Client: The target is the growth inhibitor PemK, from unclassified Betaproteobacteria: MSLRRGDIVYVAVKGPYTTKPRPVVVVQATETLDLLESVTVCPITSVDLGALYVRVAITTGRRSGLDRDSWIMADKVVTVPRSALKLPPVGRLDVPELSQLEGALRTWLDL

The starting design is a 64-residue minibinder: MSDDENFVNFEDPEERASAMRFTTELTNRFIAMHKQGATRREKFETGEQAVAAFKEMLRRRRAQ

Co-folded model of the target and the binder:
Amino acid sequence: MSLRRGDIVYVAVKGPYTTKPRPVVVVQATETLDLLESVTVCPITSVDLGALYVRVAITTGRRSGLDRDSWIMADKVVTVPRSALKLPPVGRLDVPELSQLEGALRTWLDL
Amino acid sequence: MSDDENFVNFEDPEERASAMRFTTELTNRFIAMHKQGATRREKFETGEQAVAAFKEMLRRRRAQ
């Protein structure tokens, strides 16, 4: 079982009152994912369009594994411990979604 | 990071579909502007105006 760039996976998040796993998309190069102790991801949210930053729409369904229509936050790139990922992945981006995410990341990061 | 931070309810399927189209179109516009050499300020101002207009459209629709 191996992660790939574009996989959608839940991350264990601890809080003082509740622990709810949160969905993220893997944006790290696939060949590095089995070699490193951390994974670079973008969070997925089902709320609020108030941000001035890029968002990538992703539809609920079997392919994504999400229970509601959501948005990838291309402006919130973060690295998490590999051990925080709940494997196996619940879904994967399709080709158009991954392409838009790549463009959004390049735009956000000025690359 | 949490999808519970700012909950916006799109119970109306037409509003949800509009939000999905809006974000797709805005993000593609940012990508195109970036490729054309637009500054960060130009992109943010364009985005701010677009988001404000979309939110105002929602407010007016919901008030009816």

How does it sit on the target?

Consultant: All structures and binding outcomes here are predicted by computation, not measured. The binder's first helix supplies most of the interface. Its Met20 and Thr23 lie against target strands around Trp71, while its Asn28, Ile31 and His34 follow a target helix from Gln100 to Thr107. The binder's opening loop lies by target Asp48 and Leu49, and its second helix reaches target Leu52, Tyr53 and Asp110.

Client: What does M20R do in the first helix?

Consultant: It is predicted to be deleterious, so the starting design remains the current lead. Binder Met20 nestles among target Ala57, Ile58, Asp69 and Trp71. The arginine variant cannot be placed reliably, so its contacts are unknown, but a charge probably suits this largely nonpolar patch poorly.

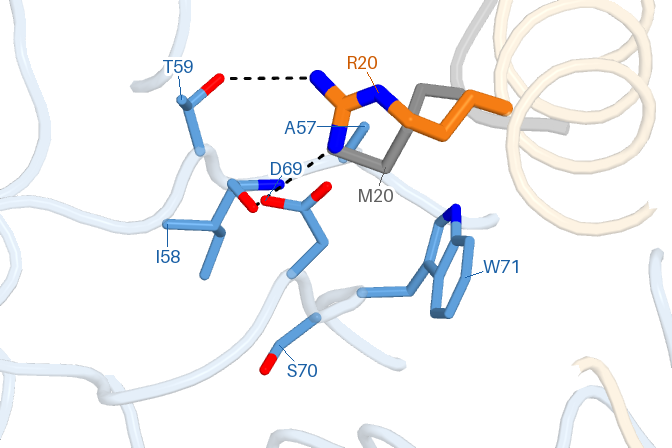
M20R is shown near target Ala57, Ile58, Asp69 and Trp71, with the old side chain gray, the new one orange and target residues blue. Here and below, any dashes link polar atoms that lie close in one sampled model; only those that persist from model to model count as bonds in the text.

Client: And F30T, further along that helix?

Consultant: This variant is predicted to bind better and becomes the current lead. Binder Phe30 rests on target Val54, whereas threonine rests on Tyr53. Elsewhere, binder Phe10 gains contact with target Val47, and binder Glu11 forms a salt bridge with target Arg68. A smaller side chain may let the helix settle against the target loop.

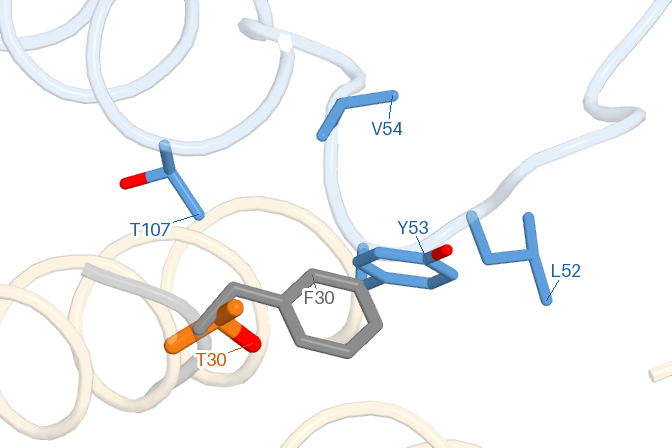
F30T is shown with target Leu52, Tyr53, Val54 and Thr107.

Client: What about R40M in the second helix?

Consultant: Predicted affinity is higher, and the substitution is carried forward. Binder Arg40 forms a salt bridge with target Asp110, while methionine simply lies against it. The Glu11 bridge also goes, as does a hydrogen bond from binder Arg16 to the backbone of target Ser46. These losses do not explain the improvement.

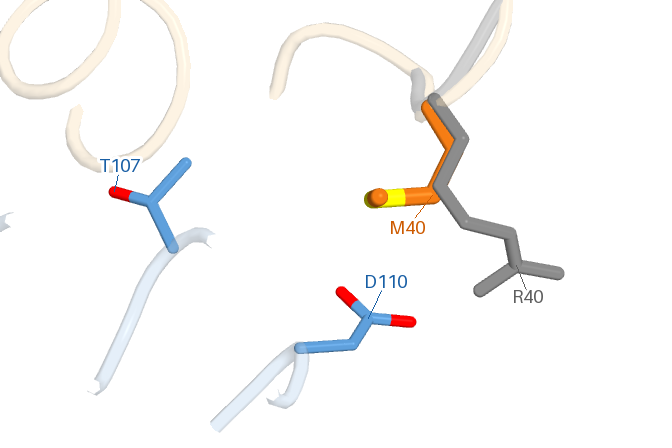
R40M is shown beside target Thr107 and Asp110.

Client: How do N6D in the opening loop and N28D in the first helix fare together?

Consultant: The pair is predicted to be neutral and is not kept. Binder residue 6 only grazes the target either way, and binder Asp28 preserves the hydrogen bond that asparagine makes to target Gln100. Both side chains can accept such a bond, which may explain the tolerance.

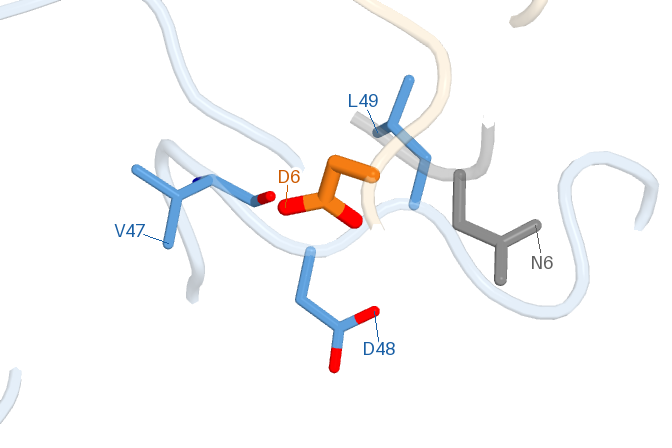
N6D is shown with target Val47, Asp48 and Leu49.

Client: What happens with E48Q in the second helix?

Consultant: Predicted affinity is about the same, and the current lead stands. Binder Glu48 touches target Tyr53 and hydrogen-bonds to it, while glutamine finds no lasting contact. That bond apparently contributes little.

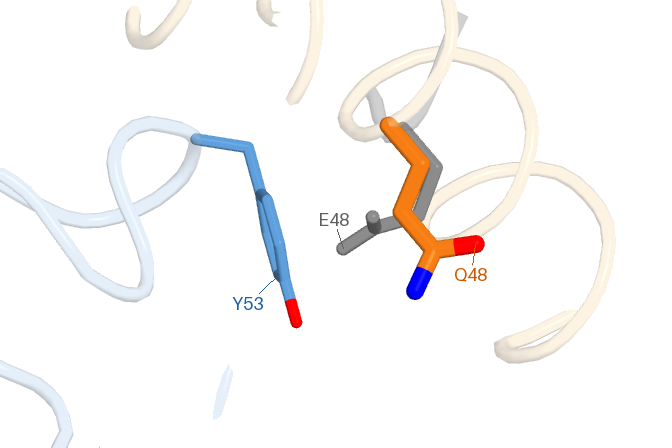
E48Q is shown next to target Tyr53.

Client: And F10Q in the opening loop?

Consultant: It is predicted to be harmless, though it is not carried forward. Binder Phe10 lies against target Ser46, Val47 and Trp71, whereas glutamine only brushes Ser46 and Trp71. Binder Phe7 picks up target Leu49, perhaps compensating, so the ring at position 10 seems dispensable.

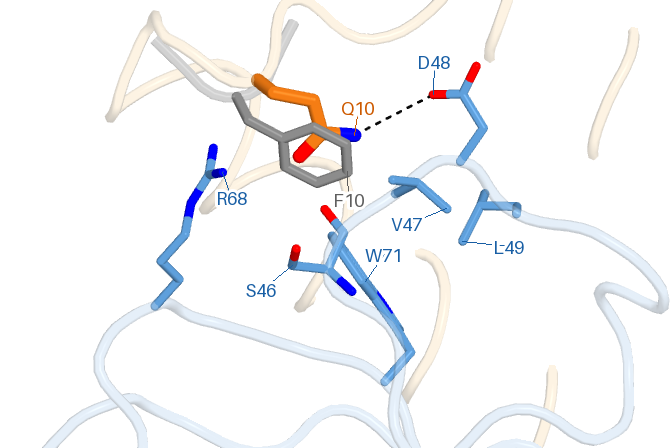
F10Q is shown among target Ser46, Val47, Leu49 and Trp71.

Client: What does G47D do in the second helix?

Consultant: This variant is expected to be a far weaker binder and is set aside. Binder Gly47 just skims target Tyr53, and no dependable binding arrangement emerges with aspartate. There may be too little room for a side chain here, particularly a charged one.

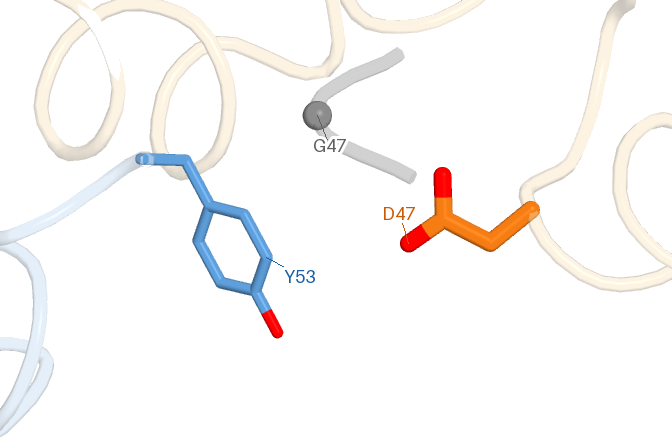
G47D is shown near target Tyr53, with the variant laid onto the earlier design's pose.

Client: How about V8I in the opening loop with H34Y in the first helix?

Consultant: Together they are predicted to be harmful, so neither is kept. Binder Val8 sits against target Leu49, while isoleucine only grazes Leu49 and Leu52. At binder position 34, tyrosine retains histidine's contact with target Thr107 and its bond to the Leu111 backbone, but trades Asp110 for Arg106. Binder Met20 also loses target Ile58. Either larger side chain could be disturbing the fit.

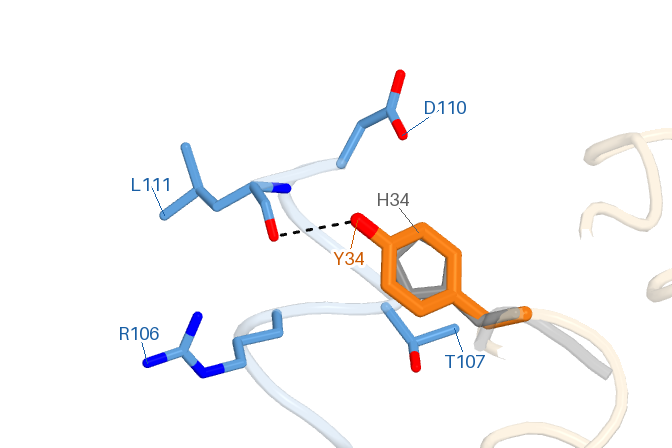
H34Y is shown with target Arg106, Thr107, Asp110 and Leu111.

Client: And T27W with M40F, one in each helix?

Consultant: The variant is predicted to bind worse, leaving the current lead in place. Binder Thr27 hydrogen-bonds to the backbone of target Leu52 and Arg55. Tryptophan spreads across more surface, including target Tyr53, Val56 and Ala104, but of those bonds keeps only the one to Arg55. Binder residue 40 moves from target Asp110 to Trp108. Added bulk may not repay the lost polar fit, though the two substitutions cannot be judged separately.

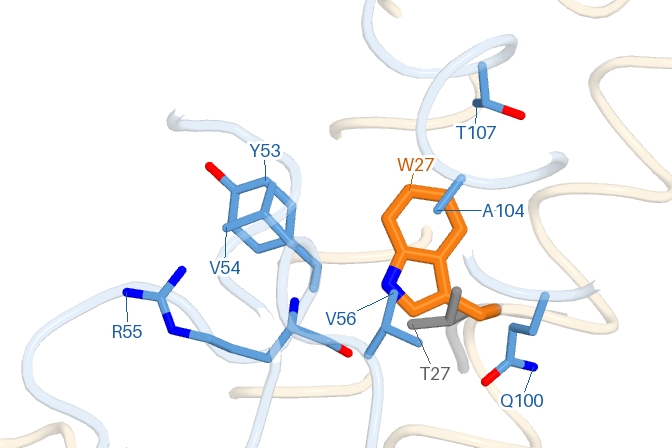
T27W is shown among target Tyr53, Arg55, Val56, Gln100 and Ala104.

Client: What about I31S in the first helix?

Consultant: Predicted affinity is much lower, so isoleucine stays. Binder Ile31 covers Gln100, Gly103 and Ala104 on the target helix, while serine reaches only Gly103. Glycine and alanine probably leave a shallow hollow that a branched nonpolar side chain fills and a small polar one cannot.

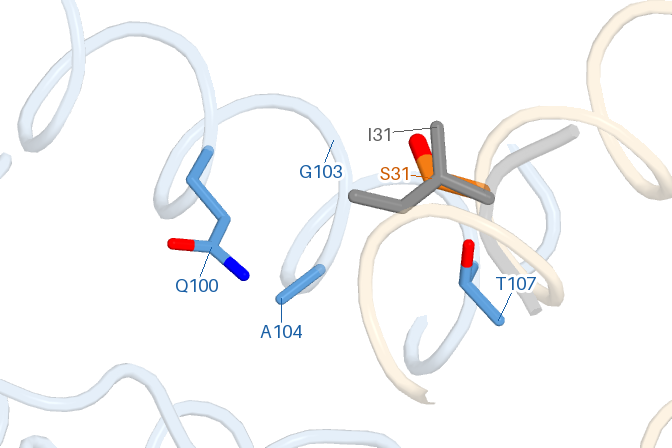
I31S is shown against target Gln100, Gly103, Ala104 and Thr107.

Client: How does M20Y fare?

Consultant: It is predicted to be deleterious and is dropped. Tyrosine keeps the contacts of binder Met20 with target Ala57 and Ile58 and adds Thr59, but loses Asp69 and Trp71. With arginine also unfavorable, this patch seems to prefer a side chain that is both flexible and nonpolar.

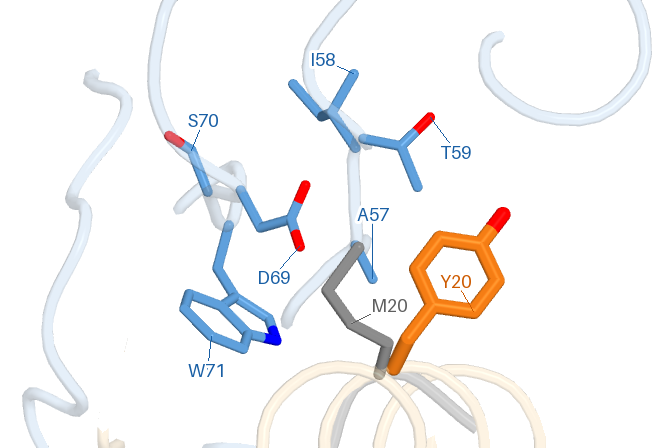
M20Y is shown with target Ala57, Ile58, Thr59, Asp69 and Trp71.

Client: What does T30N do?

Consultant: The variant is expected to be a weaker binder, so threonine remains. In the current lead, binder Thr30 hydrogen-bonds to the backbone of target Tyr53, and asparagine does too. Binder Glu48 loses its bond to Tyr53, but E48Q suggests that matters little. The contacts give no clear explanation, though threonine's compact shape may count.

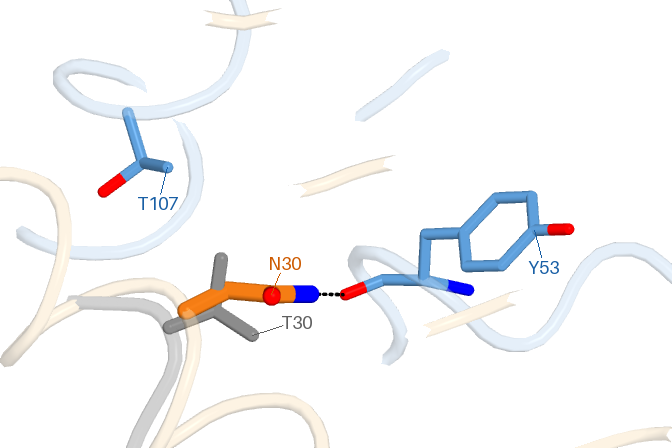
T30N is shown beside target Tyr53 and Thr107.

Client: What about F10L in the opening loop with R16V in the first helix?

Consultant: This variant is predicted to bind far better and becomes the current lead. At binder position 10, leucine keeps target Val47 and exchanges Ser46 and Trp71 for Arg68. Binder Arg16 sits close to that same positively charged Arg68, and valine removes the like charge while still touching target Asp69. Relief of repulsion is a plausible reason, but neither substitution appears alone, so the credit belongs to the pair.

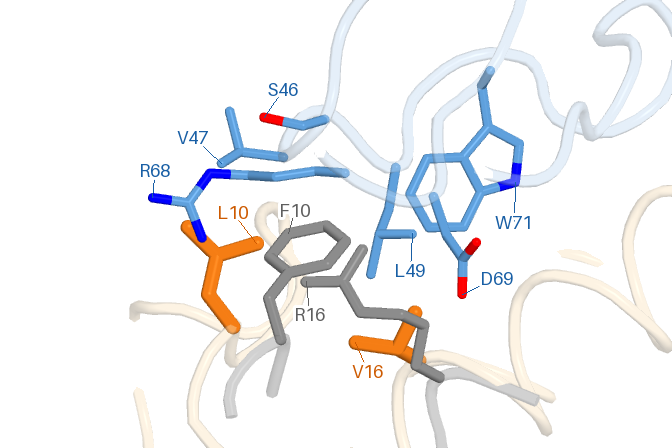
F10L and R16V are shown with target Ser46, Val47, Arg68, Asp69 and Trp71.

Client: And L10P on that background?

Consultant: It is predicted to be harmful, and leucine is retained. Binder Leu10 leans on target Val47 and Arg68, whereas proline hardly reaches Arg68, although binder Glu11 regains its salt bridge there. Since glutamine is tolerated with little contact in the earlier background, proline's constraint on the loop backbone may be the greater problem.

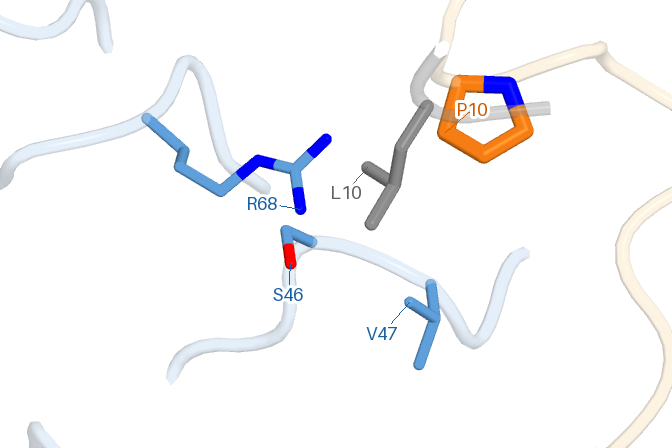
L10P is shown near target Ser46, Val47 and Arg68.

Client: What happens with F44Y in the second helix?

Consultant: The substitution is predicted to be neutral and is not adopted. Binder Phe44 rests against target Tyr53, and tyrosine touches it only lightly. Close contact between these residues does not appear essential.

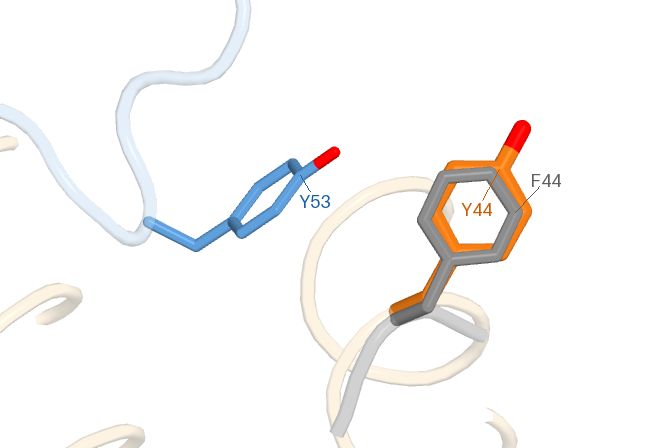
F44Y is shown next to target Tyr53.

Client: How about I31G?

Consultant: It is predicted to be strongly deleterious, so the current lead is unchanged. Glycine gives up the hold of binder Ile31 on target Gln100, Gly103 and Ala104, and merely skims Thr107. Binder Leu26 and Thr30 also lose their packing against target Leu52 and Tyr53, respectively. As with serine, the hollow is probably left unfilled, and glycine may loosen the helix too.

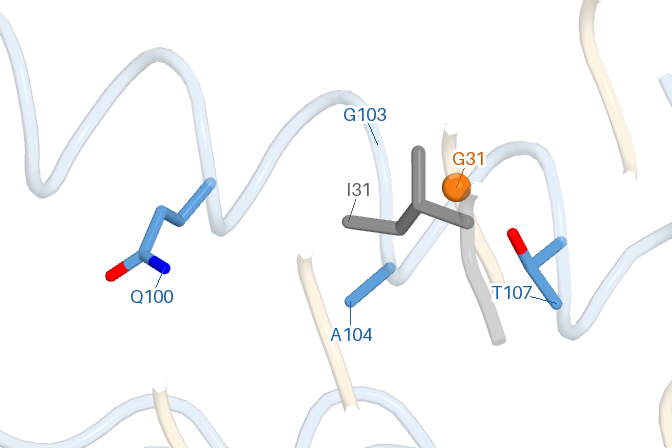
I31G is shown against target Gln100, Gly103, Ala104 and Thr107.

Client: And T30L?

Consultant: Predicted affinity is lower, and threonine stays. Leucine still touches target Tyr53 but cannot make the hydrogen bond that binder Thr30 makes to its backbone. Binder Leu26 loses its contact with target Leu52, and binder Thr27 its bond to that residue's backbone. Phenylalanine, asparagine and leucine all rank below threonine, suggesting that this position favors small size together with a hydroxyl.

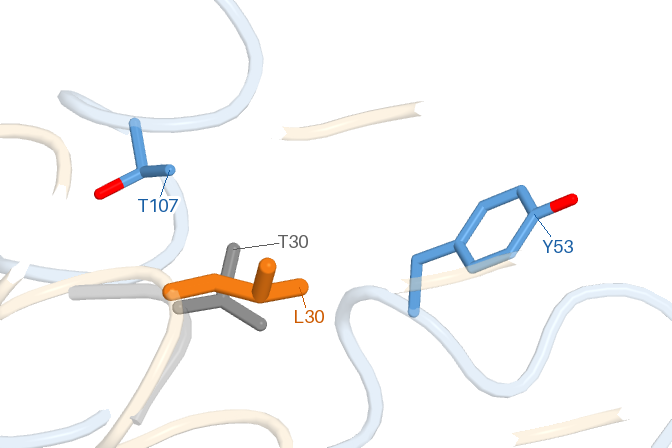
T30L is shown beside target Tyr53 and Thr107.

Client: Which design ranks best overall?

Consultant: The variant carrying F10L, R16V, F30T and R40M is predicted to bind far better than the start, and its interface is modelled with confidence. Its sequence is: MSDDENFVNLEDPEEVASAMRFTTELTNRTIAMHKQGATMREKFETGEQAVAAFKEMLRRRRAQ

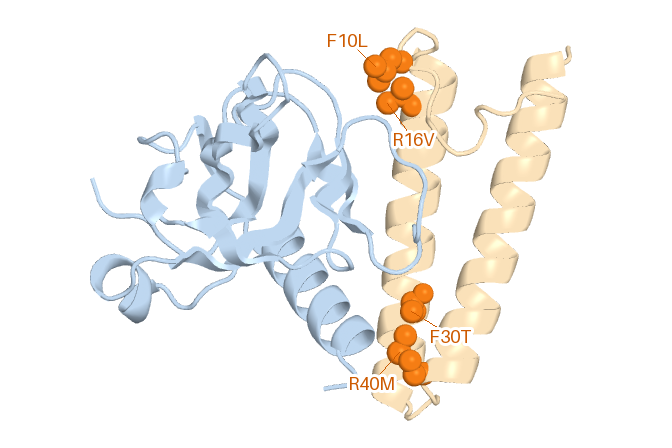
The whole final complex is shown with the target pale blue, the binder pale orange and the side chains that differ from the start as orange spheres.

Client: So what does this target want from a binder?

Consultant: The predictions favor a helix with two nonpolar anchors: a flexible methionine at binder position 20, against target Ala57, Ile58 and Trp71, and an isoleucine at 31, over target Gly103 and Ala104. Between them, they favor compact threonines at 27 and 30 that hydrogen-bond to the target backbone around Tyr53, with firmer evidence for 30. At the edges, they favor methionine over arginine at binder position 40, and leucine at 10 paired with valine at 16 near target Arg68. Binder positions 6, 28, 44 and 48 tolerate the conservative substitutions examined.

The predictions argue most strongly against shrinking binder residue 31 or replacing Gly47 with aspartate. They also disfavor arginine or tyrosine at 20, larger side chains at 30, proline at 10, and the bulkier pairs at 8 and 34 or at 27 and 40. Overall, a close fit in size and shape appears to matter more to predicted affinity than extra salt bridges or broader contact.